# Tuning a minibinder against MxaH

The target was the MxaH protein from Hyphomicrobiales.

Target sequence: MNTSPSSLARLALSAALALALAGCPGESEPEKRERVTAPESDAIARKTWLQPTDSTDPDVWLASRDAGADVPANAPAAKDWHGVLDEADDRFGETSRMIANRAVQLETMLGEIGIRETAREIIADFSTLAGKGSRAGFSDLCQHYYNLRTQGLDRTAALAALADEPALKSGKPTP

Starting minibinder: DLLDFIEDLFRRFPPRRYYRRFKYLREGLKNNGATAKTVKEFLRFMNRDDDDSQEIVKEIKDYLRRQ

Computed backbone of the complex, before any changes:
Amino acid sequence: MNTSPSSLARLALSAALALALAGCPGESEPEKRERVTAPESDAIARKTWLQPTDSTDPDVWLASRDAGADVPANAPAAKDWHGVLDEADDRFGETSRMIANRAVQLETMLGEIGIRETAREIIADFSTLAGKGSRAGFSDLCQHYYNLRTQGLDRTAALAALADEPALKSGKPTP
Amino acid sequence: DLLDFIEDLFRRFPPRRYYRRFKYLREGLKNNGATAKTVKEFLRFMNRDDDDSQEIVKEIKDYLRRQ
Repeated sequence: MNTSPSSLARLALSAALALALAGCPGESEPEKRERVTAPESDAIARKTWLQPTDSTDPDVWLASRDAGADVPANAPAAKDWHGVLDEADDRFGETSRMIANRAVQLETMLGEIGIRETAREIIADFSTLAGKGSRAGFSDLCQHYYNLRTQGLDRTAALAALADEPALKSGKPTP
Repeated sequence: DLLDFIEDLFRRFPPRRYYRRFKYLREGLKNNGATAKTVKEFLRFMNRDDDDSQEIVKEIKDYLRRQ
């Protein structure tokens, strides 16, 4: 990991950088900064899908995505996500891995059409629609929500339309 | 046309396991237009986890290539 701490590039340009700066003499080394940080990995954070054989916990994955860098399993953010996924698991028929996968997929697809909604917001919103123990179909809700948003419904209207969804009653037959 | 193909697929390839996914694919295409682009976007929801769903996606993609 590289870092260049010093504020060498003091944008002395800041003020009266006049022109005379013909760019001549660089102040000492401003641009060759090495960033010195603890080793940071983002391999987990960059995942776009957890395969069935991937041993990464979904809560760690989602927390790492939020941070933009891999977080340890005992991080407060991972524990918070664990609670969110436990609440969703009580309501949906999919595993937590698939709930996380579909929420991230939907977030990505919504972003591609200019809609900014996070996986956390998606899971929270759909969890308000599904009753505990109902084993509702999370993946079906994701597809229907995307359909509605591409038709021009805003978030509130789309969620209201989902409230009558058969997927909320039971995920059977599933997936 | 593409919607007719999807309807025939529902009839010949029993989608009991994926009934809602086929239903939402069909609805999305009716509302947004059935083009290669929109079909590929909606097929991303079919799934990534099992061979039957991948075969369904493959059949639809093969149809699109033949058009």

All structures and binding effects described here were computed, not measured.

## Helix 2 and the target's Asp140 region

The predicted verdict on p.Tyr24Glu was reduced binding. In helix 2 of the parent, Tyr24 lay against the target's Asp140, Gln143, His144 and Glu165, hydrogen-bonding to Glu165 and, through its backbone, to Asn147. The variant could not be placed reliably, plausibly because glutamate removed the ring and brought negative charge to an acidic patch.

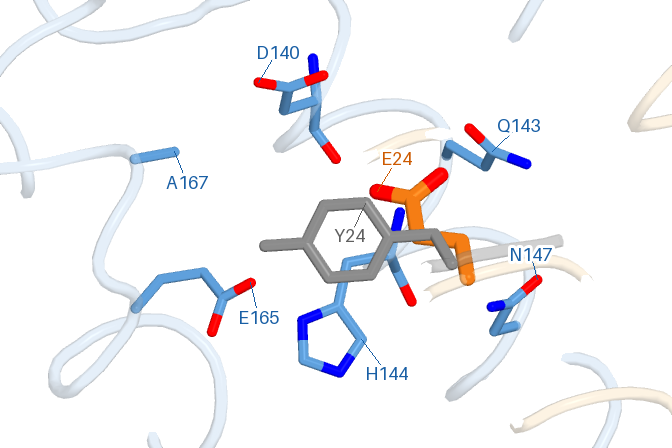
Close-up of p.Tyr24Glu overlaid on the parent's pose, with the old side chain gray, the new one orange and target residues, including Asp140, His144 and Glu165, blue. The close-ups each come from a single predicted structure, whose polar contacts are dashed; a bond that most other predictions lack is treated as absent in the text.

With p.Arg20Asn and p.Arg21Lys on the binder, predicted binding went up against the parent. Position 20 traded contacts with the target's Pro166 and Ala167 for a hydrogen bond to Asp140. Lys21 kept the salt bridge to Asp140 and added a hydrogen bond to Ser139, though it remained near the like-charged Arg102. Shorter polar side chains may have fitted better here, and the pair was carried forward.

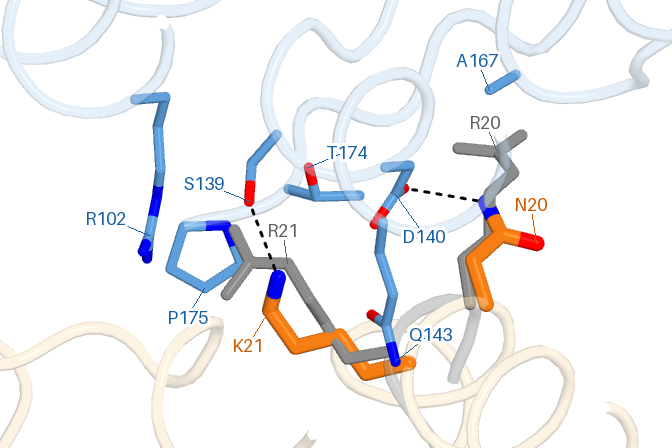
Close-up of p.Arg20Asn and p.Arg21Lys with target Arg102, Ser139, Asp140 and Ala167.

## The loop beside the target's Trp49

Following p.Arg48Val, the binder was expected to bind much less tightly. Arg48, in the loop after helix 3, had rested on the target's Trp49, whereas the variant had no dependable binding mode. Short, branched valine may have suited the loop poorly, and it lacked arginine's reach.

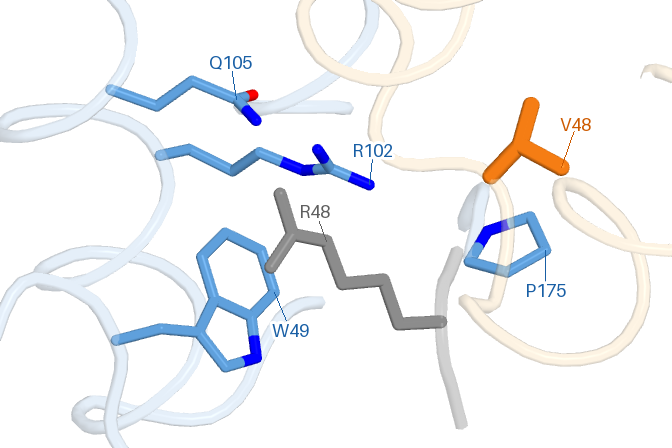
Close-up of p.Arg48Val overlaid on the parent's pose, with target Trp49, Arg102 and Gln105.

The predicted effect of p.Arg16His with p.Arg48Leu was weaker binding. Position 16, in helix 2, made no lasting target contact with either side chain, and Leu48 lost touch with the target's Trp49. Elsewhere, binder Phe42 gained contact with Tyr146 while binder Glu41 left Met109. A hydrophobic residue again seemed a poor substitute for Arg48, although the mutations were not separated.

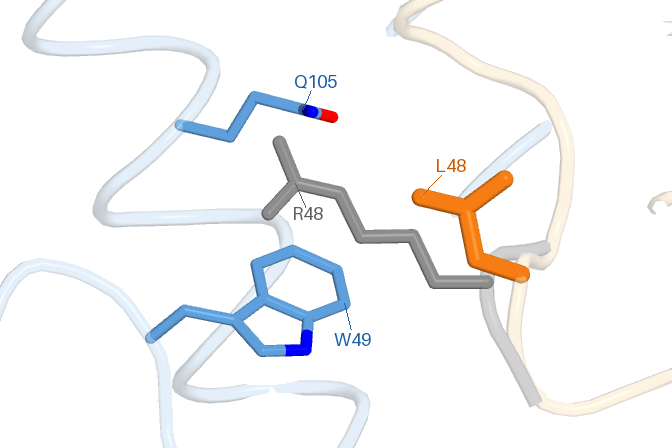
Close-up of p.Arg48Leu with target Trp49 and Gln105.

## Helices 2 and 3 along the target's Asp140 to Gln151 helix

Mutant p.Gly28Ala had enhanced predicted binding and became the parent. Gly28, in helix 2, had only grazed the target's Asn147, whereas alanine settled against it. Binder Asn32 also gained a hydrogen bond to Gln151, while binder Glu41 lost contact with Met109. The added methyl group probably filled a small gap and may have steadied the helix.

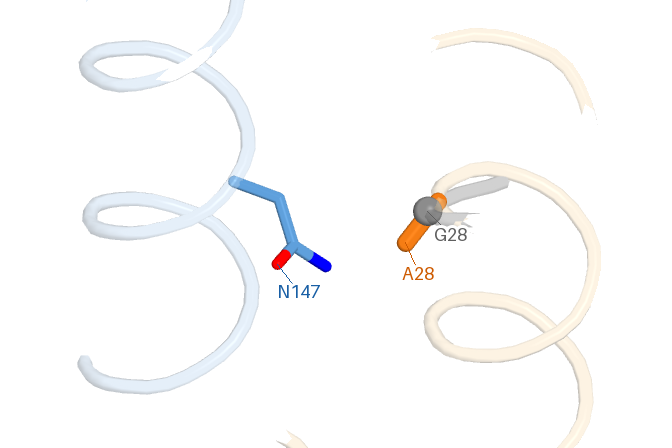
Close-up of p.Gly28Ala with target Asn147.

The computed verdict on p.Lys23Phe with p.Glu41Tyr was greatly reduced binding. Lys23, in helix 2, had formed a salt bridge with the target's Glu165, which phenylalanine merely brushed. In helix 3, Tyr41 kept glutamate's contact with the target's Tyr146 but not its hydrogen bond. The lost charge pair was a plausible cause, though added bulk at either position could have contributed.

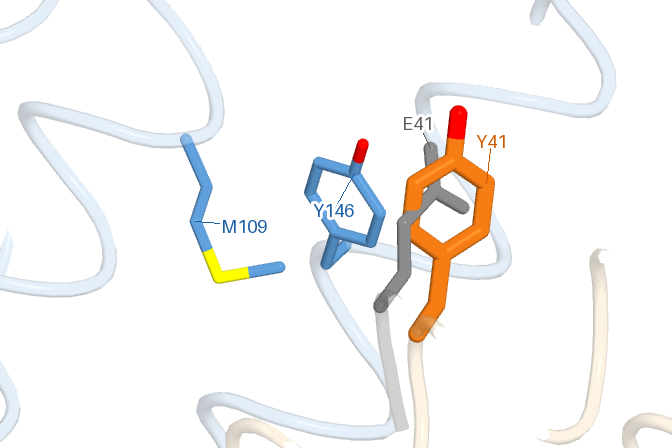
Close-up of p.Glu41Tyr with target Met109 and Tyr146.

With p.Arg17Lys and p.Lys21Leu on the binder, modelled binding fell far below the parent's, and no reliable complex emerged. Arg17 had made no persistent target contact, but Lys21 had paired with the target's Asp140 and hydrogen-bonded through its backbone to Gln143. Leucine cannot form a salt bridge, making it the likelier cause.

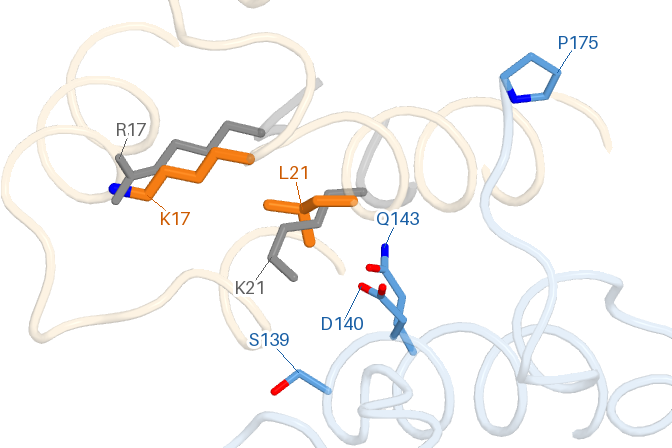
Close-up of p.Arg17Lys and p.Lys21Leu with target Ser139, Asp140 and Gln143.

## Helix 3, the adjoining loop and their neighbors

Following p.Met46Glu, the binder was predicted to bind much less tightly. The backbone of loop residue Met46 had hydrogen-bonded to the target's Arg102, but Glu46 made only glancing contact despite its complementary charge. Binder Lys21 also lost its bonds to Asp140 and Gln143. Methionine may have helped hold the loop in shape, so that replacing it disturbed the wider interface.

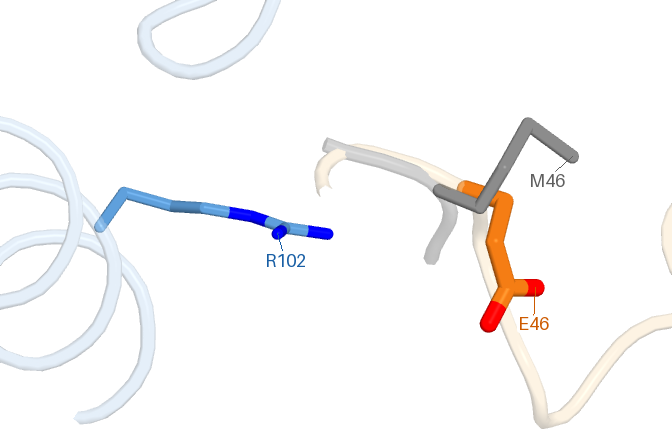
Close-up of p.Met46Glu with target Arg102.

The expected effect of p.Asn20Tyr with p.Arg44Leu was much weaker binding, and the variant's placement was uncertain. Asn20 had hydrogen-bonded to the target's Asp140. Arg44, in helix 3, had lain against Met109, formed a salt bridge with Glu112 and bonded through its backbone to Arg102 and Gln105. Tyrosine may have crowded the first site, and leucine removed the charge at the second.

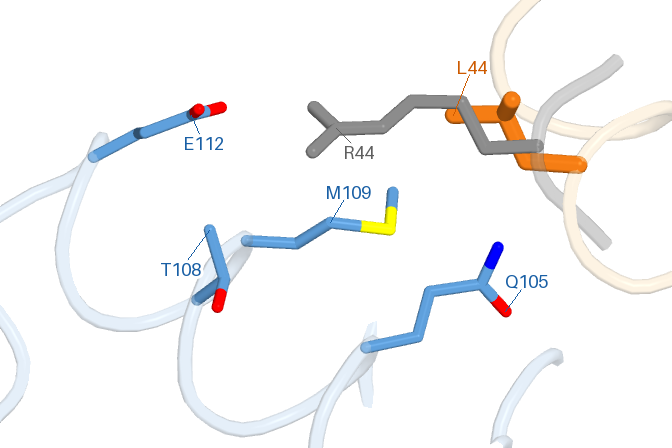
Close-up of p.Arg44Leu with target Gln105, Thr108, Met109 and Glu112.

The mutant combining p.Glu27Asn and p.Met46Gln had diminished predicted binding. In helix 2, position 27 exchanged a marginal contact with the target's His144 for a hydrogen bond to Gln151, while Gln46 kept the backbone bond to Arg102. Binder Asn32 also gained a hydrogen bond to Thr150, so the contacts did not explain the decline.

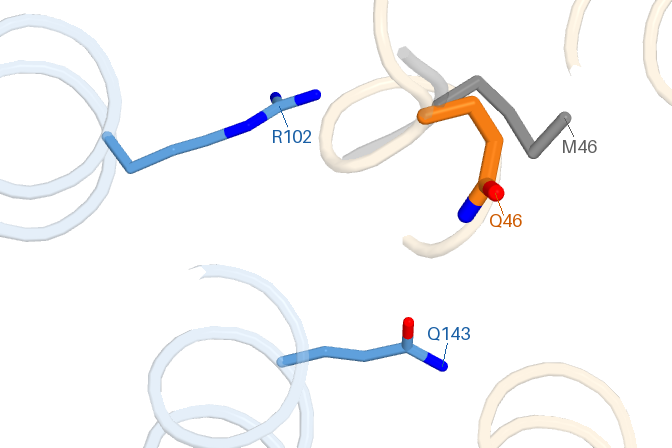
Close-up of p.Met46Gln with target Arg102 and Gln143.

The predicted verdict on p.Glu41Asn was improved binding, and this variant became the parent. Glutamate had touched and hydrogen-bonded to the target's Tyr146; asparagine gave up that bond but nestled against both Tyr146 and Met109. A compact, neutral residue may have suited this partly hydrophobic surface. Binder Asn32 gained a hydrogen bond to Thr150, and binder Arg48 left Trp49, suggesting that this contact alone did not explain the earlier results at position 48.

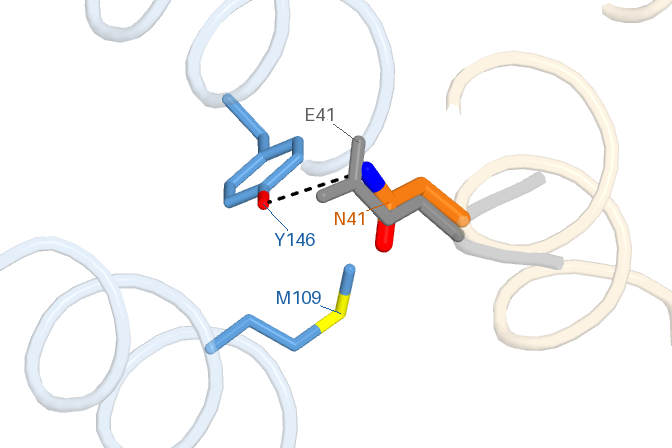
Close-up of p.Glu41Asn with target Met109 and Tyr146.

With p.Lys21Met and p.Met46Leu on the binder, computed binding dropped sharply against the parent. Met21 lay against the target's Gln143 and kept the backbone bond to it, but lost lysine's links to Ser139 and Asp140. Leu46 only skimmed Arg102. The binder's Lys23 and Ala28 also disengaged from Glu165 and Asn147, respectively. Either mutation could have loosened the interface, as both positions had figured in earlier declines.

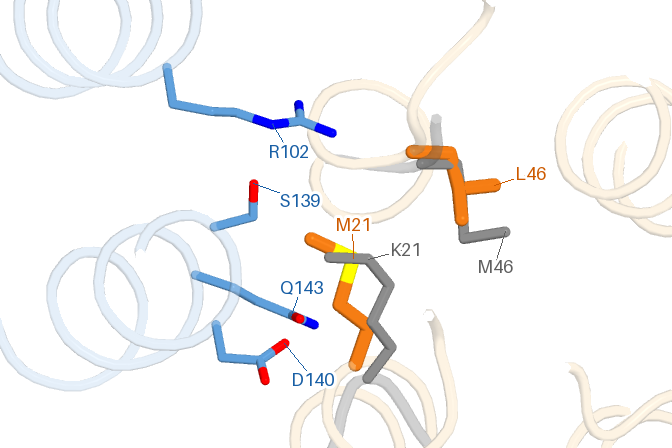
Close-up of p.Lys21Met and p.Met46Leu with target Arg102, Ser139, Asp140 and Gln143.

## The rim and center of the interface

Following p.Asn32Ser and p.Asp49Tyr, the binder was expected to bind more tightly, and both were kept. In helix 2, Ser32 retained a hydrogen bond to the target's Gln151 but shed asparagine's bonds to Asn147 and Thr150. Binder loop position 49 traded a salt bridge with Arg97 for hydrogen bonds to the target's Trp49 and Gln51 and contact with Pro52. Binder Arg48 returned to Trp49, while binder Asn41 left Met109. Tyrosine's ring and hydroxyl plausibly suited this target loop, but neither mutation was tried alone.

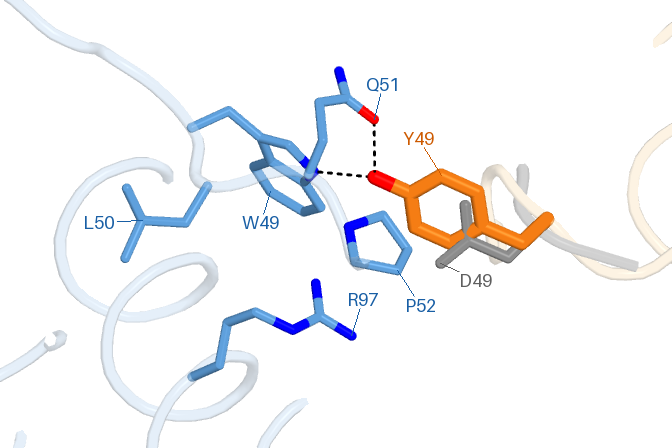
Close-up of p.Asp49Tyr with target Trp49, Gln51, Pro52 and Arg97.

The predicted effect of p.Ala28Tyr with p.Phe42Val was far weaker binding, with no trustworthy pose. Ala28 had sat against the target's Asn147, and Phe42, in helix 3, against Gln143. Tyrosine may have overfilled the space that suited alanine, while valine may have left a cavity.

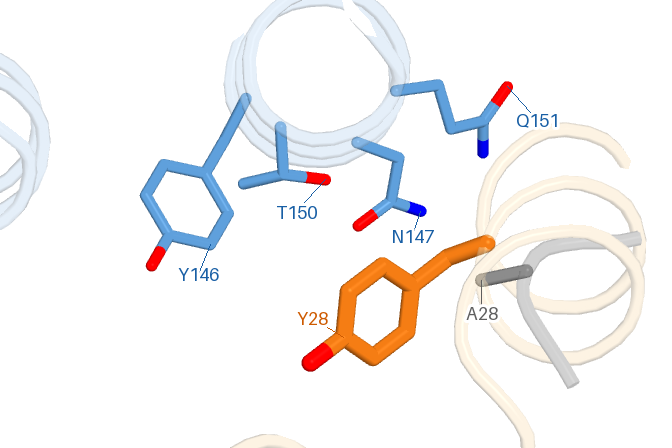
Close-up of p.Ala28Tyr overlaid on the parent's pose, with target Tyr146, Asn147, Thr150 and Gln151.

Mutant p.Lys58Arg had essentially preserved predicted binding, and the parent was retained. Neither side chain at this helix 4 position engaged the target consistently, and the charge was unchanged.

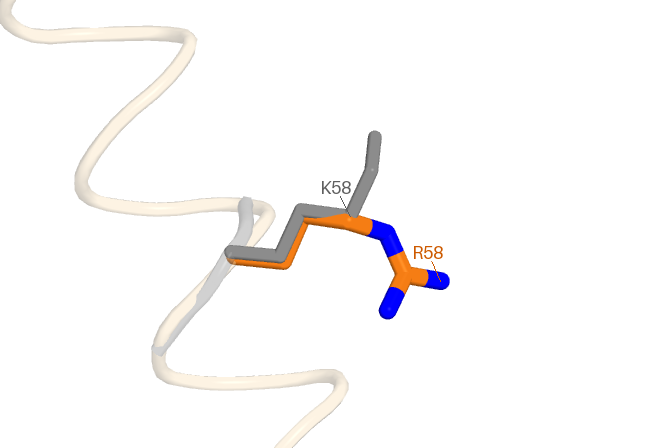
Close-up of p.Lys58Arg, with no target residue near enough to be drawn.

The modelled verdict on p.Phe45Leu with p.Tyr49Arg was greatly reduced binding, and the variant could not be positioned with confidence. Phe45, in helix 3, had nestled among the target's Met109, Cys142, Gln143 and Tyr146, with its backbone bonded to Arg102. Leucine may have underfilled that pocket. Arginine removed the ring that had met the target's Pro52 and may have been repelled by Arg97.

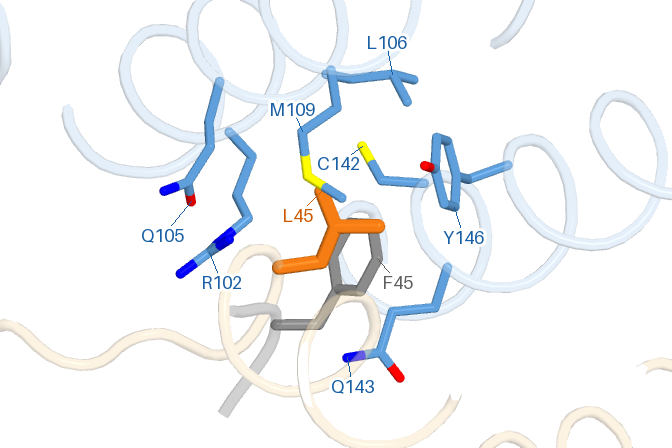
Close-up of p.Phe45Leu with target Arg102, Met109, Cys142, Gln143 and Tyr146.

## What MxaH asks of a binder

The best design carried p.Arg20Asn, p.Arg21Lys, p.Gly28Ala, p.Asn32Ser, p.Glu41Asn and p.Asp49Tyr. It was predicted to bind far better than the starting minibinder, with a confidently modelled interface.

Final sequence: DLLDFIEDLFRRFPPRRYYNKFKYLREALKNSGATAKTVKNFLRFMNRYDDDSQEIVKEIKDYLRRQ

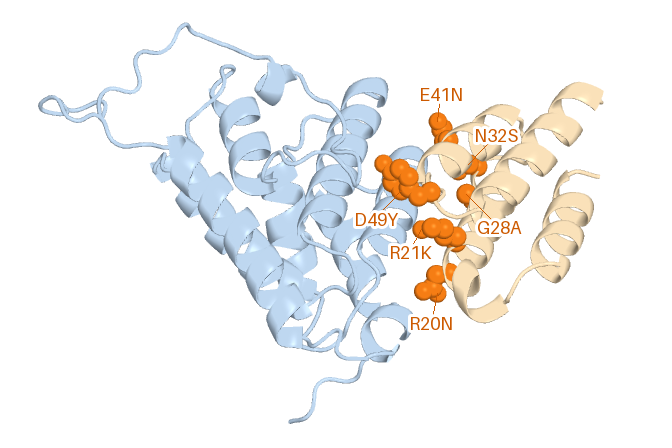
The whole final complex, with the target pale blue, the binder pale orange and side chains that differ from the start as orange spheres.

The predictions favored an aromatic center, with binder Tyr24, Phe42 and Phe45 gathered around the target's Gln143. Around it, they favored positive charges at binder positions 21, 23 and 44, facing the target's Asp140, Glu165 and Glu112. Compact residues suited the close approaches: Asn20 by the target's Asp140, Ala28 by Asn147, Ser32 by Gln151 and Asn41 by Tyr146. In the binder's loop, the preferred residues were Met46 by the target's Arg102, and Arg48 and Tyr49 by its Trp49 to Pro52 stretch.

The predictions argued against acidic residues at binder positions 24 and 46, hydrophobic replacements at 21, 23, 44 and 48, bulky rings at 20, 28 and 41, and smaller side chains at 42 and 45. Many of these preferences rested on paired mutations, so the evidence was most direct for Tyr24, Ala28, Asn41, Met46 and Arg48, where single mutations were tried.